# A nanobody at the helix and strand edge of a helicase

The target is a DEAD/DEAH box helicase family protein from Bacillota, possibly a single domain of it.

Target sequence: MSKSVIQGNIAASATARGNRVLFIVHRKELCQQITNTFAACGVDFSLCTVGMVQTVCRRLAKTPEPKLILVDEAHHILSQSYLSILQHFPGAVVLGFTATPQRMNEGGLGA

The site comprises a helix, a following strand and neighbouring loops. The binder is a nanobody, and both chains are numbered sequentially, without an antibody numbering scheme.

Starting design: QVQLVESGGGLVQAGGSLRLSCAASGSIFNVLSEGWYRQAPGKQRELVAAITTSGGTKYADSVKGRFTISRDNAKNTVYLQMNSLKPGDTAVYYCNLKTLGASQSRRYWGQGTQVTVSS

Folding the sequences together gives this model.
């Protein structure tokens, strides 16, 4: 199953339960493709926002409060623009999708 | 392991003040936020206040103007100053640390401290 279909199934399940989803992409060219895939997976777009990271970080006050944040290409997830989004929504669960996990301190997660 | 140790709860008269402390220890990385949640009997746990590593703060509407979250980086300790307490603030208050792991966020919780506000 492709990564975008897996992401779409997660988002569809969350919106079906009434949970708001924020999906963050790094490249704006992917927004429409991701939106089309998510529609095919049954995502309720009244509860789902798909946005490019730099647009979302500039519009945080206008972004509906999510319970779930999905991050595509999360290898830059500690960058300032991603962090500003994640920190703005302290109640949300964050799921990242990347090939290369990043660790800053061995004791924090890998004890 | 991450350990969160809370202190400062207790019984207080309405209109009074309390200061909660949460000292964090252990191997901690990729911190997104630290904060306080509370849970009254029969209710879901709710966010009270959060503070980020850049110093940004967020408060529940019911506590704005009365509660202040702050952090002492040298002591790795987060504080919640609670002023003008009301009986409706009665709850168990939990310190919370939210981190970003390899593929998902993680939450760590303290043991909880009881705050009881009498009329």
């Amino acid at each position: 199953m492709s990564k975008s279909v897996i992401q779409g199934n997660i988002a569809a399940s969350a919106t079906a339960r009434g949970n708001r989803v924020l999906f963050i992409v790094h490249r704006k060219e992917l927004c429409q493709q991701i939106t089309n895939t998510f529609a095919a997976c049954g995502v309720d777009f009244s509860l789902c926002t798909v946005g490019m990271v730099q647009t979302v970080c500039r519009r945080l006050a206008k972004t509906p409060e999510p319970k779930l944040i999905l991050v595509d290409e999360a290898h830059h997830i500690l960058s300032q623009s991603y962090l500003s989004i994640l920190q703005h929504f302290p109640g949300a669960v964050v799921l990242g999708f990347t090939a290369t996990p990043q660790r800053m301190n061995e004791g924090g997660l890998g004890a | 392991q991450v350990q969160l140790v809370e202190s400062g709860g207790g019984l207080v008269q309405a209109g009074g003040s309390l200061r909660l402390s949460c000292a964090a220890s252990g191997s901690i990385f990729n911190v997104l936020s630290e904060g306080w949640y509370r849970q009254a009997p029969g209710k879901q746990r709710e966010l009270v206040a959060a503070i980020t590593t850049s110093g940004g703060t967020k408060y529940a509407d019911s506590v704005k103007g009365r509660f202040t979250i702050s952090r002492d980086n040298a002591k790795n300790t987060v504080y919640l100053q609670m002023n003008s307490l009301k009986p409706g603030d009665t709850a168990v208050y939990y310190c919370n640390l939210k981190t970003l792991g390899a593929s998902q966020s993680r939450r760590y919780w303290g043991q909880g401290t009881q705050v009881t506000v009498s009329s």

All structures and binding effects here are computed, and none has been tested experimentally. Each round alters the current lead, which is initially the starting design.

## The helix face and strand edge

With N30G+L32V+T52S, the predicted association deteriorates sharply. In the lead, binder Asn30 rests on target Leu78, Leu32 on Leu86, and Thr52 on Gln87, which also hydrogen-bonds to the Leu32 backbone. Every swap shortens a side chain, perhaps loosening this fit, and the variant has no reliable placement.

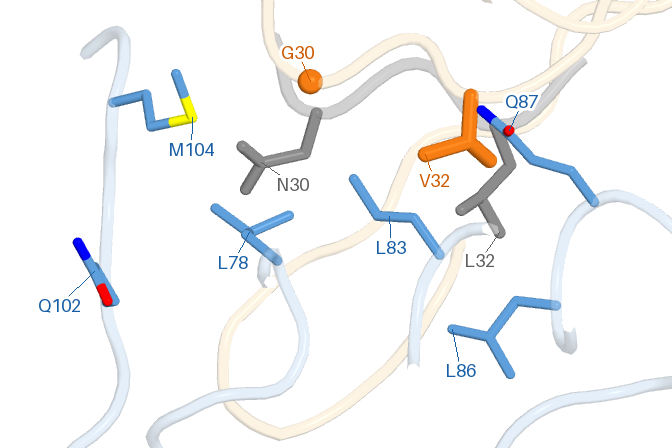
N30G and L32V, overlaid on the earlier pose near Leu78, Leu86 and Gln87, with old side chains gray, new ones orange and target residues blue. Each close-up shows one of several predicted models, with close polar atoms joined by dashes; the text counts only contacts that most of the models share.

The T52S+L100I+A102G variant is predicted to perform worse than the current lead. Binder Leu100 lies against target Ile77 and Val94, while Ala102 only grazes Leu109. Isoleucine branches closer to the backbone and may fit that patch poorly, though the uncertain pose cannot separate the swaps.

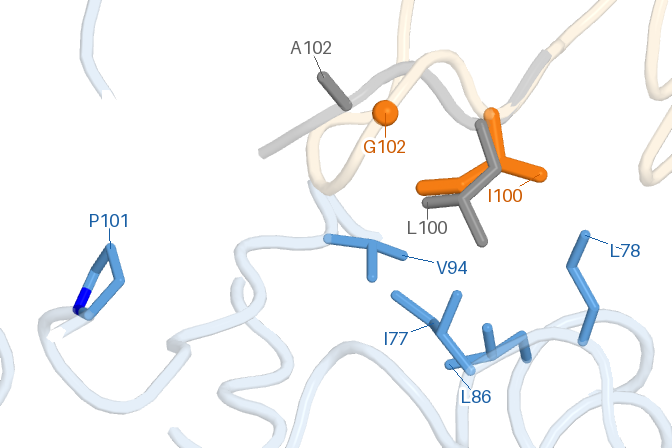
L100I and A102G near target Ile77, Leu78 and Val94.

If L100K+A102L is introduced, binding is expected to weaken greatly. Lysine brings a charge to the target's nonpolar Ile77 and Val94, and leucine adds bulk beside it. Either could explain why no convincing complex emerges.

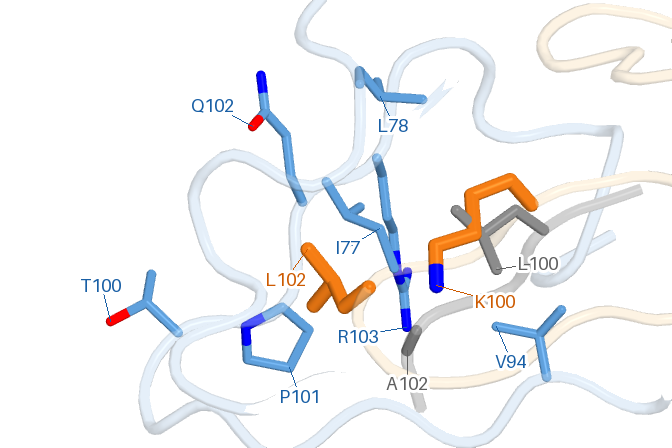
L100K and A102L, overlaid on the earlier pose near target Ile77, Val94 and Pro101.

Should T52A+S105W be adopted, the modelled hold on the target becomes much weaker. Binder Ser105 pairs backbone to backbone with target Val94, and its hydroxyl also bonds to that backbone. Tryptophan lacks the hydroxyl and may crowd the pairing, while alanine offers target Gln87 less surface. The pose is unresolved.

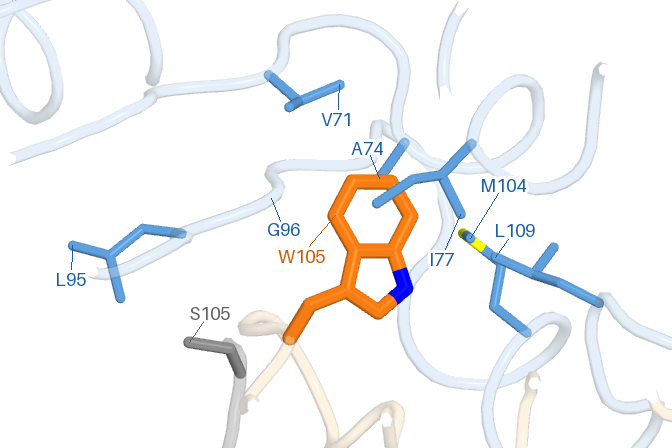
S105W with target Ala74, Ile77, Leu95 and Gly96.

## The Pro90 loop and its flanks

The prediction for S27I+A50S+K98I is probably a worse binder. Binder Ser27 has no persistent contact, but Ala50 sits on target Pro90, and Lys98 hydrogen-bonds to the backbone of Pro90 and Ala92. Serine adds polarity against the proline and isoleucine cannot donate those bonds, possibly explaining the uncertain placement.

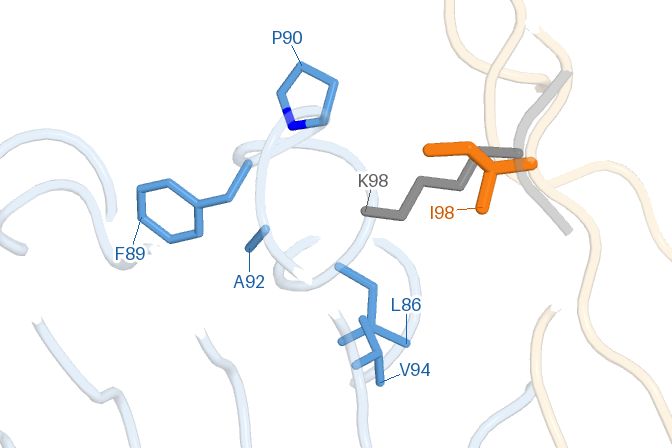
K98I, overlaid on the earlier pose near target Phe89, Pro90 and Ala92.

With L32F+K98D, the computed association deteriorates markedly and no dependable pose remains. Phenylalanine may be too bulky against target Leu86, and aspartate presents a negative charge to the backbone carbonyls that accept lysine's hydrogen bonds.

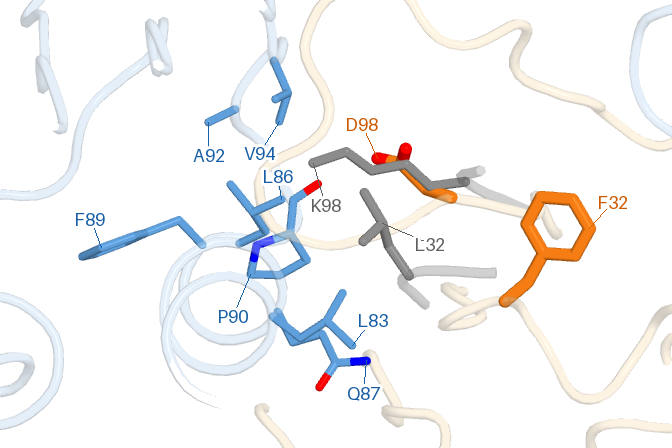
L32F and K98D, overlaid on the earlier pose near target Leu86, Pro90 and Ala92.

The K98W+L100Y variant performs far worse than the current lead in prediction. Large rings replace the flexible lysine at the target's Pro90 loop and the leucine on its Ile77 and Val94. Crowding is plausible, but no trustworthy structure confirms it.

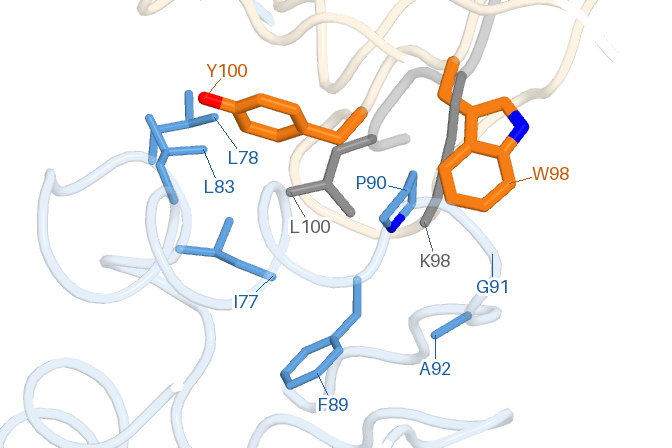
K98W and L100Y, overlaid on the earlier pose near target Ile77, Pro90 and Ala92.

If T52Y+L100D is introduced, predicted binding falls steeply, leaving the pose undefined. Tyrosine may overfill the space beside target Gln87, and aspartate would be costly to bury against Ile77 and Val94.

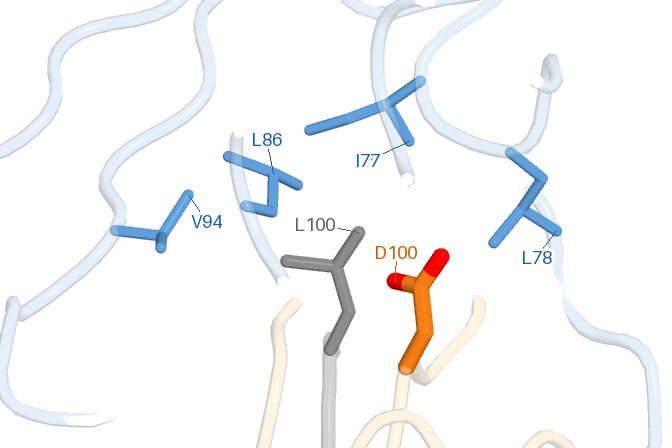
L100D, overlaid on the earlier pose near target Ile77 and Val94.

Should K98M+S103H be adopted, the target is expected to be held about equally tightly, though in a different pose. Binder Met98 gives up lysine's hydrogen bonds and leans on target Leu86, while His103 retains serine's backbone bond to Gly96. An unbranched, flexible side chain may thus trade polar contacts for nonpolar ones at position 98. The lead is unchanged.

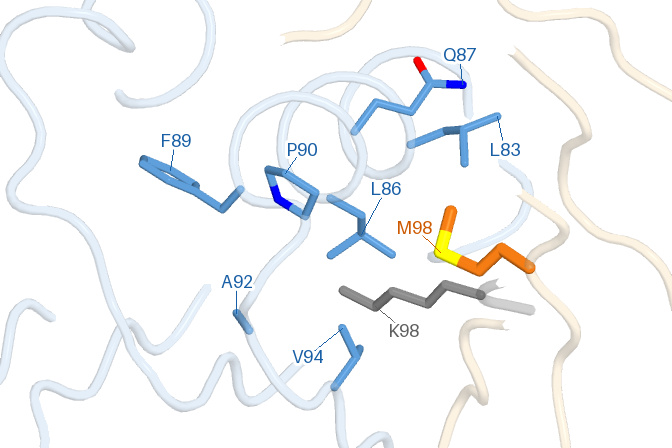
K98M among target Leu86, Phe89, Pro90 and Ala92.

F29I+K58I is predicted to give a much worse binder. Binder Phe29 merely brushes target Gly108, whereas Lys58 forms a salt bridge with Glu65, bonds to the His88 backbone and lies on Pro90. Losing those polar interactions is the likelier cause, although the variant has no credible placement.

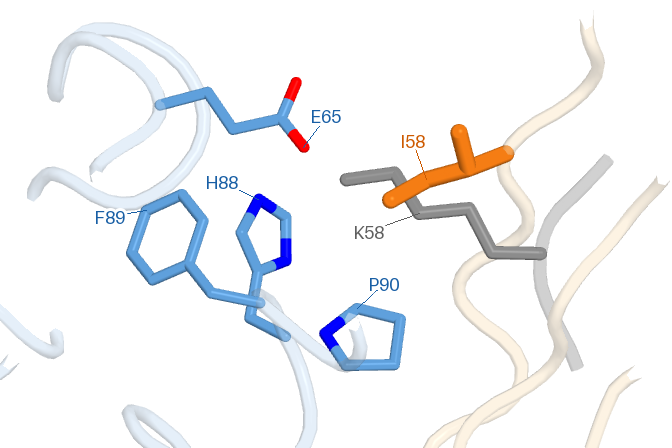
K58I near target Glu65, His88 and Pro90.

## The Gln87 region and the Val93–Gly96 strand

With S33N+Q104R, the predicted association improves greatly. Binder Ser33 only skims target Pro90, but the longer Asn33 settles on it and hydrogen-bonds to the Gln87 backbone. Arg104 lies against target Leu95, which glutamine hardly reaches. The pose shifts and binder Thr53 loses its bond to Gln87, a cost the added contacts apparently outweigh. Both swaps enter the current lead.

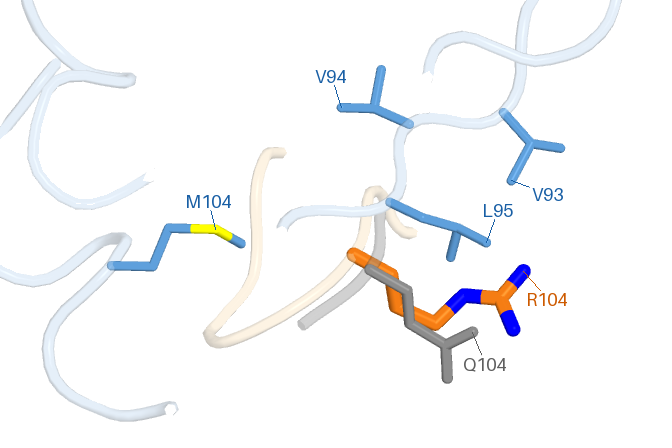
Q104R beside target Val93, Val94 and Leu95.

The N33I+T52I+S103N variant is computed to perform far worse than this lead, with no settled pose. Isoleucine cannot reproduce Asn33's bond to target Gln87, and Ile52 adds bulk beside the same residue. Position 103 bonds to target Gly96 through its backbone, so asparagine's effect there is harder to judge.

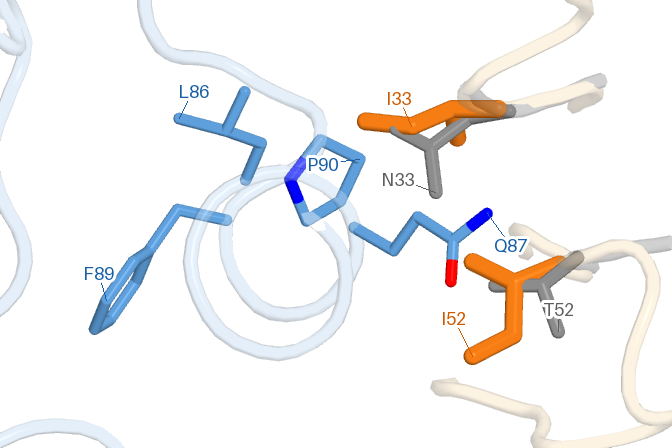
N33I and T52I, overlaid on the earlier pose near target Gln87 and Pro90.

If N30D+S105Y is introduced, binding is expected to weaken severely. Binder Asn30 has no lasting contact in this lead, so suspicion falls on tyrosine, which may obstruct the close pairing of Ser105 with target Val94. The model finds no secure placement.

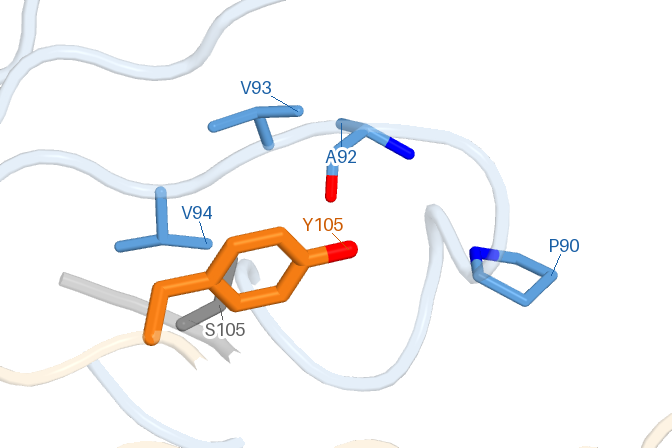
S105Y, overlaid on the earlier pose near target Val93 and Val94.

Should T52S+S103T+R107F be adopted, the modelled hold becomes tighter. Binder Ser52 still meets target Gln87, and Thr103 keeps the Gly96 backbone bond while reaching Leu109. Phe107 exchanges arginine's hydrogen bonds to the backbone of target Pro90 and Gly91 for packing across Gly91, Ala92 and Val93. The pose shifts and Thr53 regains its Gln87 bond. Added nonpolar contact may explain the gain, and all these swaps carry forward.

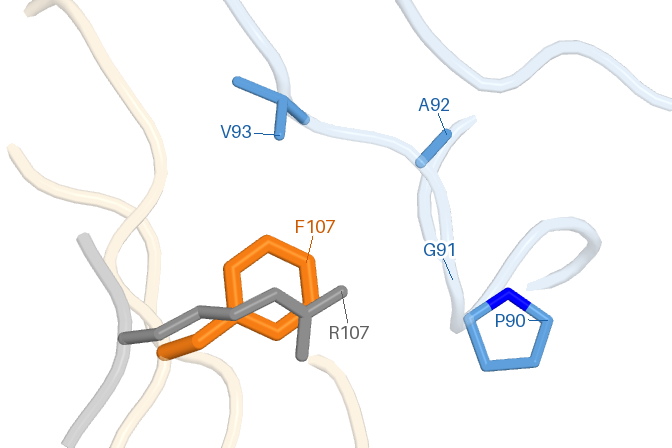
R107F beside target Pro90, Gly91, Ala92 and Val93.

F29S+A102G is predicted to give a better binder. Position 29 has no regular target contact before or after, and Gly102 gains only a faint one with target Ile77, so direct contacts explain little. Elsewhere, binder Thr103 now meets Ala74 and Ile77, and the Leu32 backbone recovers its bond to Gln87. Glycine may let CDR3 settle closer. Both swaps join the lead.

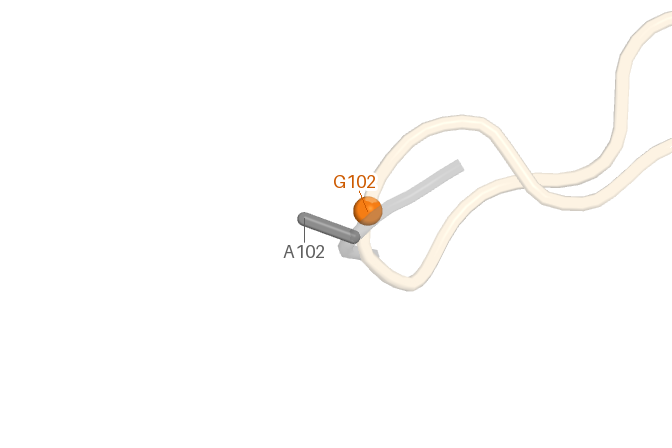
A102G, with no target residue close enough to be drawn.

With S105M+F107Y, the computed association deteriorates sharply and the pose becomes unreliable. Methionine removes the serine hydroxyl that bonds to target Val94, while tyrosine adds a hydroxyl to the ring resting on Val93. Earlier enlargements of Ser105 make methionine the stronger suspect.

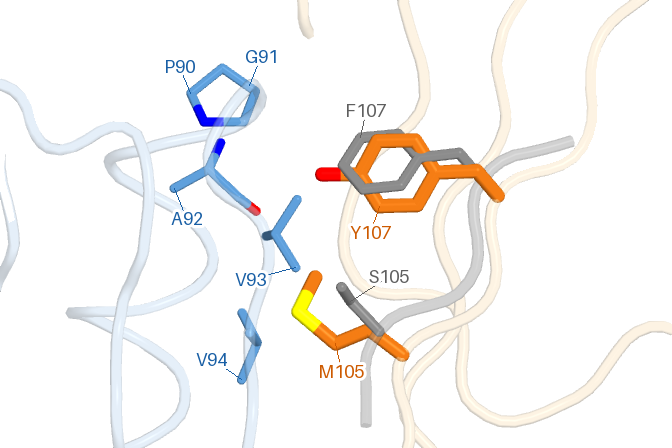
S105M and F107Y, overlaid on the earlier pose near target Val93 and Val94.

## The whole interface

The best design carries F29S+S33N+T52S+A102G+S103T+Q104R+R107F. It is predicted to bind far better than the starting design, with a confidently modelled interface.

Final design: QVQLVESGGGLVQAGGSLRLSCAASGSISNVLNEGWYRQAPGKQRELVAAISTSGGTKYADSVKGRFTISRDNAKNTVYLQMNSLKPGDTAVYYCNLKTLGGTRSRFYWGQGTQVTVSS

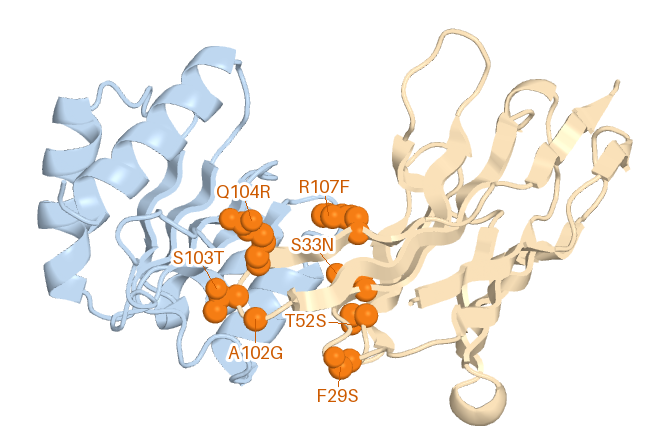
The final complex, with the target pale blue, the binder pale orange and side chains that differ from the start as orange spheres.

Because swaps always come in groups, preferences at individual positions remain inferences. Along the target's strand, the predictions favor backbone pairing of binder Thr103 with Gly96 and Ser105 with Val94. Position 105 appears to need a small hydroxyl-bearing side chain, since tryptophan, tyrosine and methionine all accompany large losses. Arg104 supplies a long side chain over target Leu95, and Phe107 a nonpolar ring over Val93.

The target's Ile77, Leu86 and Val94 patch appears to want leucine at binder position 100, with charges and rings best avoided. Even isoleucine is suspect, because its companion swaps, T52S and A102G, both appear in later improvements.

Around target Gln87 and Pro90, the predictions favor binder Leu32 for packing, Asn33 and Thr53 for hydrogen bonds, and small residues at positions 50 and 52. Lys58 supplies the positive charge opposite target Glu65. Position 98 suits a long, flexible side chain, either lysine for the loop's carbonyls or perhaps methionine in another pose, whereas branched, acidic and aromatic replacements all accompany weaker predicted binding.